# Substitutions in a minibinder against CopG

The target was the CopG protein from Pseudomonadota.

Target sequence: MRRMIFWGLALCAALPLSANERPAPVEAMVYRSPACGCCKKWVEHLQANGFAVKDIVKDDMAAVKRELGVPENLASCHTAVIGGYRIEGHVPAADVRKLLEAKAPLLGLSVPGMPAGTPGMEAGGRRDAYRVVGFGPDGSVHAVHDYTGE

Starting binder sequence: QLRAVLIQYFYQMIGALRMGDEEAMKYIMKKLRKYTGLSKKEVKEKIERIIDFYESDSTSEELIEFMKFQFINQ

The predicted pose of the binder on its target:
Amino acid sequence: MRRMIFWGLALCAALPLSANERPAPVEAMVYRSPACGCCKKWVEHLQANGFAVKDIVKDDMAAVKRELGVPENLASCHTAVIGGYRIEGHVPAADVRKLLEAKAPLLGLSVPGMPAGTPGMEAGGRRDAYRVVGFGPDGSVHAVHDYTGE
Amino acid sequence: QLRAVLIQYFYQMIGALRMGDEEAMKYIMKKLRKYTGLSKKEVKEKIERIIDFYESDSTSEELIEFMKFQFINQ
């Protein structure tokens, strides 16, 4: 009489992992000025993409950027720290996630200035072409992702 | 430094213009008066020119350079 050695009752519902077994959301520390509505929209974009955001209001954003080593020519309206990386401006969450997954040897990413149509600046219908750049602690800069203006 | 501080308010102004946020614009105008020492009338006139330039379908880069021209590179 053979025992059914491999029986699982493997209806093999890999039992759905409960919500308490999910990986913790990636924390994002977002520094912004008091009057930055587009910064708030970018925070909403991150939250919709699985980030847990701490929204930190600062009066002197220029000082924040200097302290975090954000180059002046790469600056935008807000600065975030995510996984130890500086995320400057309206960087799409997908590019942030790729950076984190790759563990790229960078200081951070930037979308310099305030291009229309970036995440959190979709209002008004205008869409500029823009570039996500990576920057190193040595001041190096390189293109990471180009978005068309359409 | 003053230049870096002003440029941060230019970024906030672009955001406020795109969102139609009048309260943010009032806050930004107050800060620009503080840091430039310009009169309320002069700041208002510069902002009106910036709004006109924004409405002419400028890129964000063009708008930033125009703001620098109004407040820094006179």
């Amino acid at each position: 009489m053979r025992r059914m050695i491999f029986w699982g009752l493997a209806l093999c519902a890999a039992l759905p992992l409960s919500a308490n077994e999910r990986p913790a959301p990636v924390e994002a520390m977002v520094y912004r000025s008091p009057a930055c509505g587009c910064c708030k929209k970018w925070v909403e974009h991150l939250q919709a993409n699985g980030f847990a955001v701490k929204d930190i209001v600062k009066d002197d954003m220029a000082a924040v950027k200097r302290e975090l080593g954000v180059p002046e020519n790469l600056a935008s309206c807000h600065t975030a720290v995510i996984g130890g990386y500086r995320i400057e401006g309206h960087v799409p969450a997908a590019d942030v996630r790729k950076l984190l997954e790759a563990k790229a040897p960078l200081l951070g990413l930037s979308v310099p200035g305030m291009p229309a149509g970036t995440p959190g600046m979709e209002a008004g219908g205008r869409r500029d072409a823009y570039r996500v750049v990576g920057f190193g602690p040595d001041g190096s800069v390189h293109a990471v992702h180009d978005y068309t203006g359409e | 430094q003053l230049r870096a501080v002003l440029i941060q308010y230019f970024y906030q102004m672009i955001g406020a213009l795109r969102m139609g946020d009048e309260e943010a614009m009032k806050y930004i105008m107050k800060k620009l008066r503080k840091y430039t020492g310009l009169s309320k009338k002069e700041v208002k006139e510069k902002i009106e020119r910036i709004i006109d330039f924004y409405e002419s379908d400028s890129t964000s880069e063009e708008l930033i350079e125009f703001m620098k021209f109004q407040f820094i590179n006179q």

All structures and binding effects described here came from computational prediction, not measurement.

## Phenylalanine in place of Ala4, tryptophan in place of Ser58

The first mutant enlarged two peripheral binder residues: Ala4 in helix 1, which grazed target Ala62 and Glu72, and loop residue Ser58, which grazed target Arg126. The pair was a heavy loser in predicted binding, and the starting design remained the incumbent. The mutant could not be placed reliably on CopG. Either aromatic side chain may have crowded the interface.

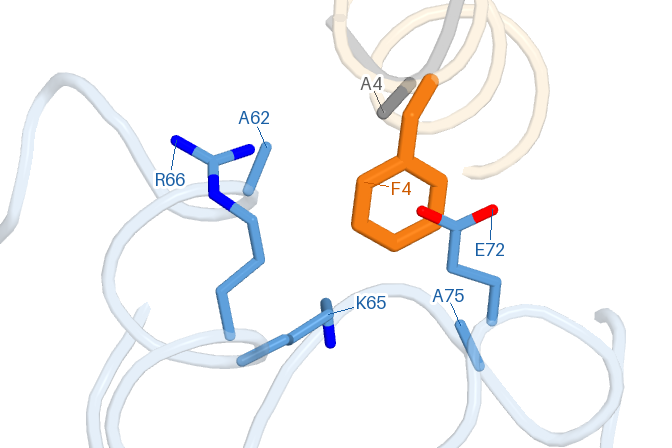
Phenylalanine (orange) in place of binder Ala4 (gray), with target residues including Ala62 and Glu72 in blue. In every panel, a dashed line is a polar contact in that particular model; the text counts only contacts that most of the models share.

## Histidine in place of Met19

Binder Met19, in helix 1, lay against target Gly37, Cys38 and Lys41. With histidine there, predicted binding moved in neither direction, and the incumbent stood. The ring kept target Cys38 and Lys41 and exchanged Gly37 for Ala123, while binder Arg18 lost its hydrogen bond to the target Met114 backbone. Gains and losses may have cancelled.

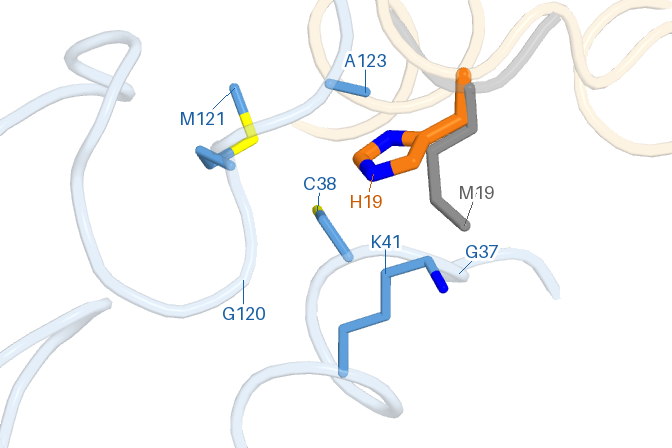
Histidine in place of binder Met19, with target Gly37, Cys38, Lys41 and Ala123.

## Asparagine in place of Asp57

Binder loop residue Asp57 held target Arg126 through a salt bridge and a hydrogen bond from its own backbone. The predicted outlook for asparagine was neutral, and it was not retained. A side-chain hydrogen bond replaced the salt bridge and the backbone bond survived, suggesting that the charge was dispensable.

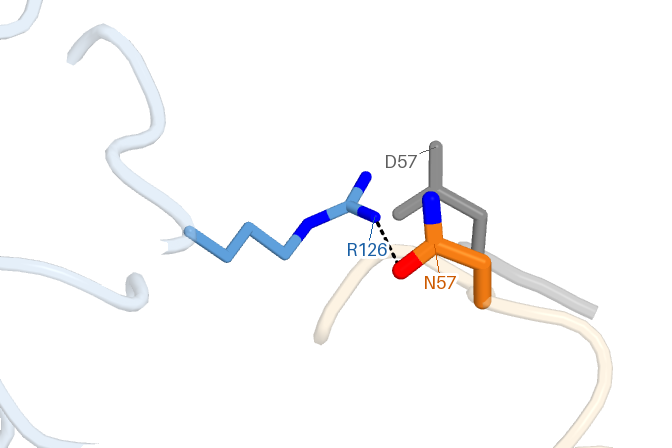
Asparagine in place of binder Asp57, beside target Arg126.

## Threonine in place of Tyr27, proline in place of Asp57

The binder was altered at Tyr27 in helix 2, which rested on target Pro34 and Ala35, and at Asp57, the partner of target Arg126. Its modelled grip loosened greatly, and the mutant was discarded. Thr27 made no lasting contact, Pro57 only brushed Arg126, and binder Ser60 shifted its hydrogen bond from the backbone of target Met114 to that of Gly113. Either substitution could have caused the decline.

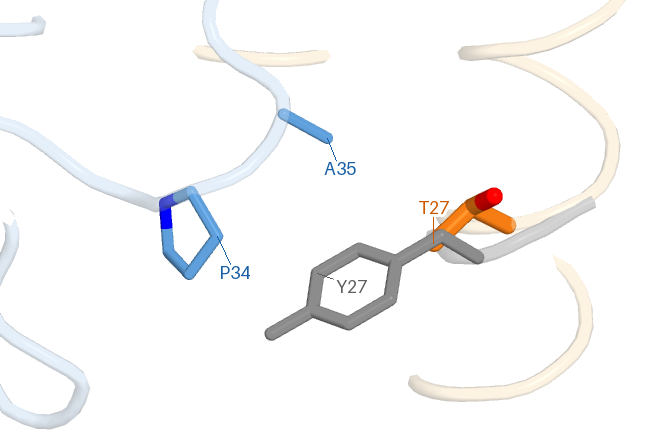
Threonine in place of binder Tyr27, with target Pro34 and Ala35.

## Glutamine in place of Tyr11, alanine in place of Gly15

In binder helix 1, Tyr11 hydrogen-bonded to the target Ala75 backbone and contacted Ala75, Ser76, Cys77, Gly113 and Met114. Binder Gly15 skimmed target Cys38 and Met114. Here the two substitutions lowered predicted binding sharply, and neither was kept. Gln11 bonded to the target Ala75 and Cys77 backbones but packed against only Ser76 and Met114, while Ala15 met target Cys38. Lost packing or crowding by the added methyl group may have outweighed the new hydrogen bonding.

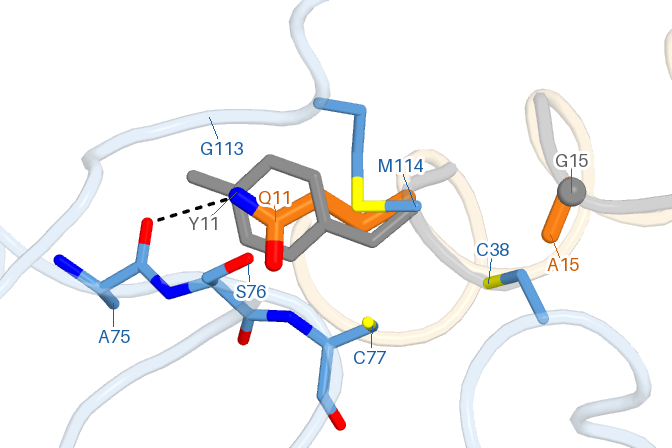
Glutamine and alanine in place of binder Tyr11 and Gly15, with target Cys38, Ala75, Cys77 and Met114.

## Isoleucine in place of Gly15

This mutant changed only binder Gly15, which scarcely reached target Cys38 and Met114. Isoleucine was a loser for predicted binding by a wide margin, so glycine stayed. The branched side chain contacted target Cys36, Cys38, Cys77 and Met114, but binder Met19 lost target Lys41. Despite its new contacts, the bulk probably hindered close seating of the helix.

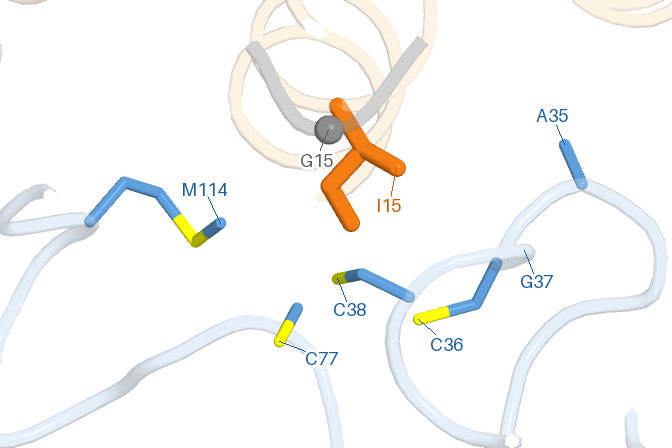
Isoleucine in place of binder Gly15, among target Cys36, Cys38, Cys77 and Met114.

## Valine in place of Tyr9, tryptophan in place of Gln12

In binder helix 1, Tyr9 lightly touched target Asp59, and Gln12 packed against and hydrogen-bonded to target Ser33. Replacing both left computed binding about level, and the incumbent remained. Val9 had no persistent partner, while Trp12 lost the hydrogen bond but spread across target Ser33, Met61 and Cys77. This site apparently had room for a large ring, whose packing may have offset the missing bond.

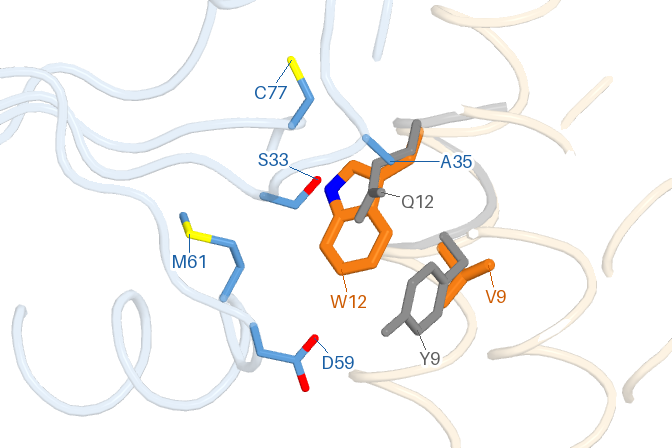
Tryptophan and valine in place of binder Gln12 and Tyr9, with target Ser33, Asp59, Met61 and Cys77.

## Methionine in place of Tyr27, leucine in place of Ser60

Binder Tyr27 covered target Pro34 and Ala35, while binder Ser60, in helix 4, touched target Met114 and hydrogen-bonded to its backbone. The predicted outlook for this mutant was strongly negative, and it was dropped. No dependable bound arrangement emerged, so contacts could not explain the result, although leucine lacks the hydroxyl that serine used.

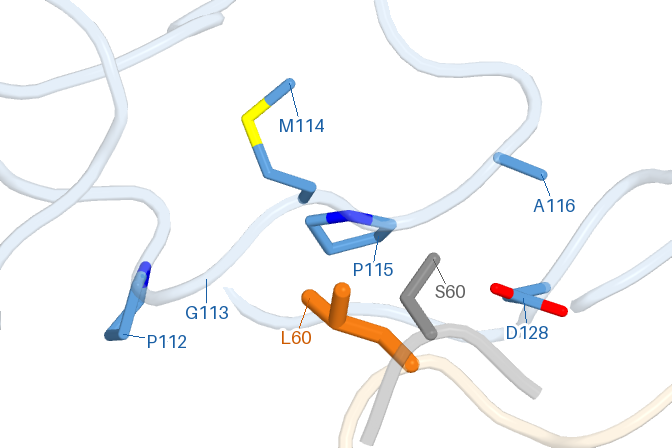
Leucine in place of binder Ser60, overlaid on the incumbent's pose, with target Gly113, Met114 and Asp128.

## Valine in place of Ser60

The binder was next altered only at Ser60, the hydrogen-bond partner of the target Met114 backbone. Its predicted grip loosened markedly, and serine was retained. Valine still lay against Met114 but could not make the bond, and binder Met19 lost target Gly37. A small polar side chain appeared to suit this exposed backbone better than a branched, nonpolar one.

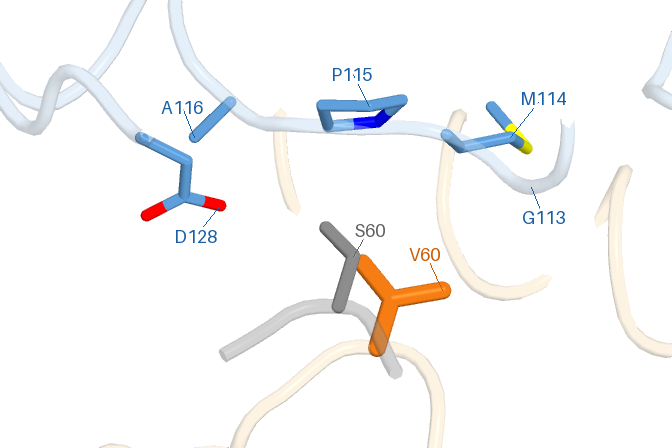
Valine in place of binder Ser60, with target Gly113, Met114 and Asp128.

## Tryptophan in place of Gln8, glutamine in place of Tyr11

Binder Gln8, in helix 1, contacted target Met61, Ala62 and Lys65 and bonded to the Ser76 backbone; binder Tyr11 bridged the target's Ala75 and Met114 loops. Here the substitutions reduced computed binding severely and were set aside. Trp8 kept the backbone bond and traded target Ala62 for Ser33. Gln11 bonded to target Ala75 but packed against Met114 alone. Both mutants carrying Gln11 had fared poorly, casting suspicion on it, though neither isolated it.

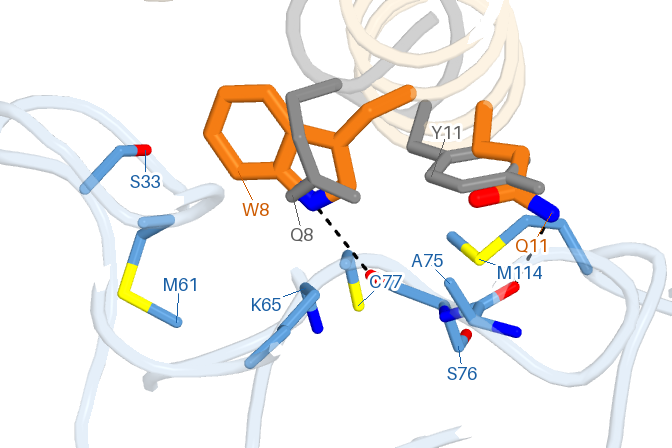
Tryptophan and glutamine in place of binder Gln8 and Tyr11, with target Met61, Ala75, Ser76 and Met114.

## Asparagine in place of Tyr9, tyrosine in place of Gly15

Both original binder residues made only glancing contacts, Tyr9 with target Asp59 and Gly15 with target Cys38 and Met114. The mutant counted as a large loss for predicted binding and went no further. Asn9 found no steady partner. Tyr15 reached target Gly37, Cys38 and Met121, but binder Gln12, Arg18 and Met19 each lost an interaction. As with isoleucine, bulk at position 15 seemed to disturb its neighbors.

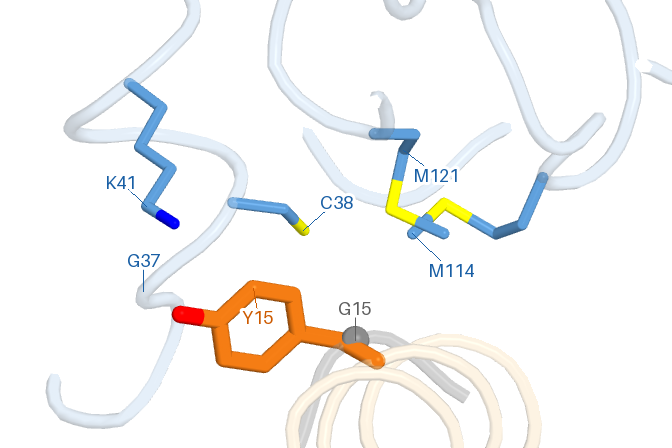
Tyrosine in place of binder Gly15, with target Gly37, Cys38 and Met121.

## Threonine in place of Tyr9

Binder Tyr9, on the fringe of target Asp59, was then replaced alone. Predicted binding showed no clear movement, and the incumbent was unchanged. Threonine made no sustained target contact and left the other interactions intact, implying that this position contributed little.

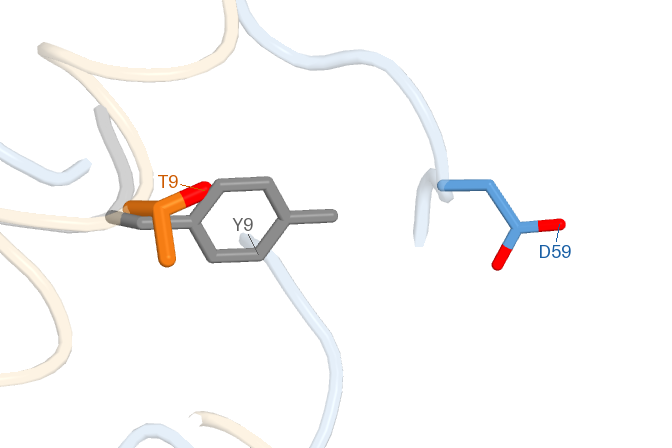
Threonine in place of binder Tyr9, with target Asp59.

## Arginine in place of Tyr27

This mutant put arginine at binder position 27, where tyrosine leaned on target Pro34 and Ala35. The computed binding outlook was much poorer, and tyrosine stayed. Arginine merely grazed Ala35. A flexible, charged side chain was probably a poor replacement for an aromatic face on this small nonpolar patch.

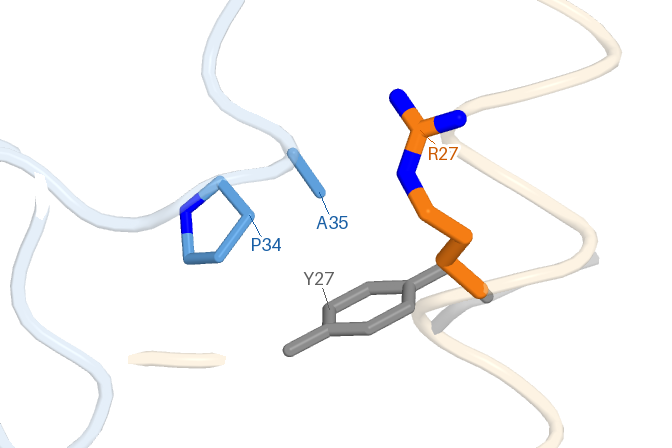
Arginine in place of binder Tyr27, with target Pro34 and Ala35.

## Asparagine in place of Tyr11

The binder was altered at Tyr11, which bonded to the target Ala75 backbone and spanned the Ala75 and Met114 loops. Its predicted grip tightened, and this mutant became the incumbent. Asn11 preserved that bond and the contacts with target Ser76, Cys77 and Met114. Binder Gln8 moved its hydrogen bond from the target Ser76 backbone to that of Cys77 and released Ala62 and Lys65. Binder Ala4 settled against target Glu72, and binder Tyr27 bonded to target Asp59, as it had in some poor mutants too. The compact amide may have let the helix seat better than tyrosine or the longer glutamine did.

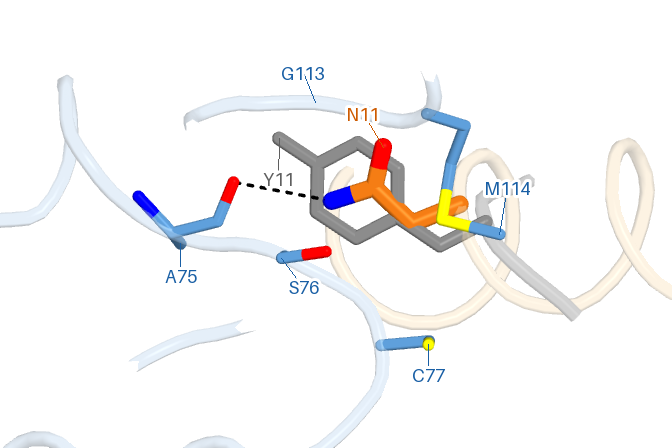
Asparagine in place of binder Tyr11, with target Ala75, Ser76, Cys77 and Met114.

## Asparagine in place of Gln8, lysine in place of Ser58

In the new incumbent, Gln8 touched target Met61 and bonded to the Cys77 backbone, while binder Ser58 brushed target Arg126. Here the substitutions kept predicted binding steady and were not adopted. Asn8 lost the bond but contacted target Met61, Ala62 and Lys65, perhaps in compensation. Lys58 remained marginal to the interface.

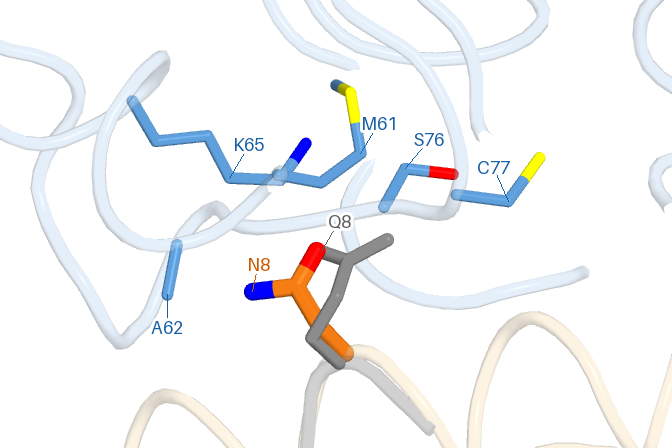
Asparagine in place of binder Gln8, with target Met61, Ala62, Lys65 and Cys77.

## Phenylalanine in place of Met13, asparagine in place of Arg18

In binder helix 1, Met13 had no regular target contact, whereas Arg18 bonded to the target Met114 backbone and lay against Ala116 and Met121. The pair was a winner for predicted binding, and both joined Asn11 in the incumbent. Asn18 packed against target Met121 and Ala123 and hydrogen-bonded to both backbones; Phe13 stayed off the interface. The binder Ser60 backbone gained a bond to target Asp128, while binder Tyr27 lost target Pro34 and Asp59. The Asn18 bonds offered the likelier explanation, but an effect of Phe13 within the binder could not be excluded.

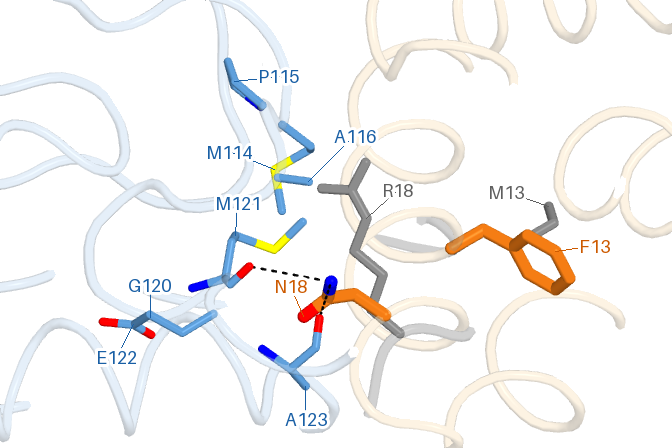
Asparagine and phenylalanine in place of binder Arg18 and Met13, with target Met114, Met121 and Ala123.

## Threonine in place of Val5, glutamate in place of Gln8

Binder Val5, in helix 1, skimmed target Ala62, and binder Gln8 contacted target Met61 and Cys77, bonding to the latter's backbone. Modelled binding went neither up nor down appreciably, so the incumbent held. Thr5 still skimmed Ala62. Glu8 contacted target Met61, Ala62 and Lys65 and formed a salt bridge with Lys65, apparently an even exchange for the backbone bond.

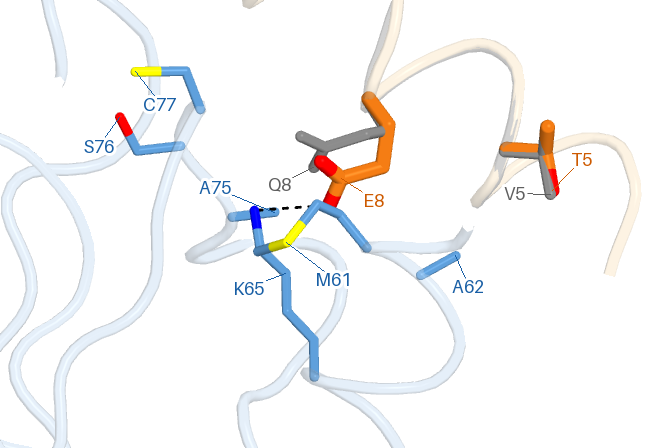
Glutamate and threonine in place of binder Gln8 and Val5, with target Met61, Ala62, Lys65 and Cys77.

## Serine in place of Gln1, glutamate in place of Gln8

Binder Gln8, the partner of target Met61 and Cys77, was now replaced together with the binder's terminal Gln1, which hardly reached target Glu72. The predicted outlook was neutral, and neither substitution was carried forward. Ser1 hydrogen-bonded to Glu72, and Glu8 again paired with target Lys65. Competition from water may have limited the value of these polar contacts.

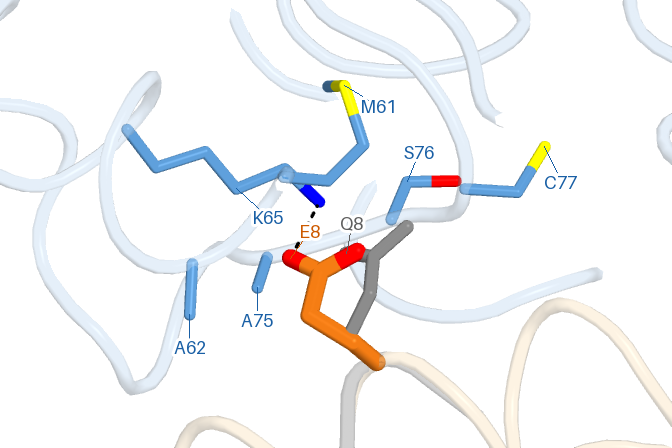
Glutamate in place of binder Gln8, with target Met61, Lys65 and Cys77.

## Threonine in place of Val5

The binder was altered only at Val5, which lightly touched target Ala62. Its expected grip stayed much as it was, and valine was kept. Threonine, similar in shape, made the same slight contact, consistent with a peripheral position.

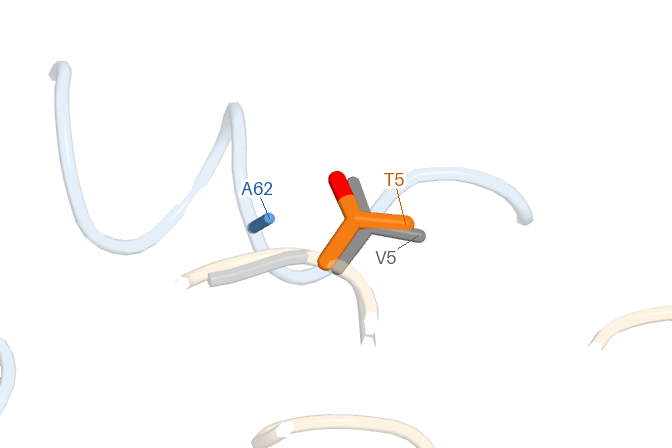
Threonine in place of binder Val5, beside target Ala62.

## The final design and what CopG favored

The best design carried asparagine in place of Tyr11, phenylalanine in place of Met13 and asparagine in place of Arg18. Its predicted binding was far better than that of the starting design, and its interface was modelled with confidence.

Final binder sequence: QLRAVLIQYFNQFIGALNMGDEEAMKYIMKKLRKYTGLSKKEVKEKIERIIDFYESDSTSEELIEFMKFQFINQ

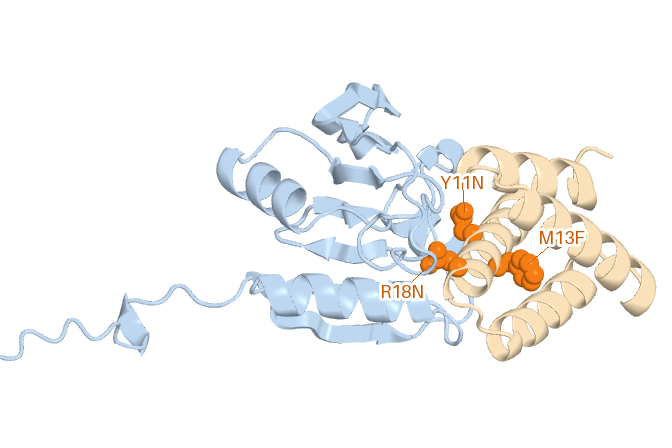
The final complex, with the target pale blue, the binder pale orange and side chains differing from the start as orange spheres.

The predictions favored a closely seated helix 1 and compact polar side chains bonding to the backbone of CopG's loops. Binder Asn11 served target Ala75, binder Ser60 served target Met114 and also bonded to Asp128, and binder Asn18, tested only alongside Phe13, served target Met121 and Ala123. Nonpolar packing came from binder Ile14 on target Met114, binder Met19 on target Gly37, Cys38 and Lys41, and the ring of binder Tyr27 on target Ala35.

Binder positions 8 and 57 accepted other polar residues, and the substitutions at 1, 5, 12 and 19, like threonine at 9, were tolerated without predicted gain. The predictions argued against adding bulk at Gly15, removing the Ser60 hydroxyl or giving up the aromatic ring at 27. Less certainly, since they were tested only in pairs, glutamine at 11, proline at 57 and large aromatics at 4 and 58 were disfavored. Extra contacts alone did not ensure better predicted binding.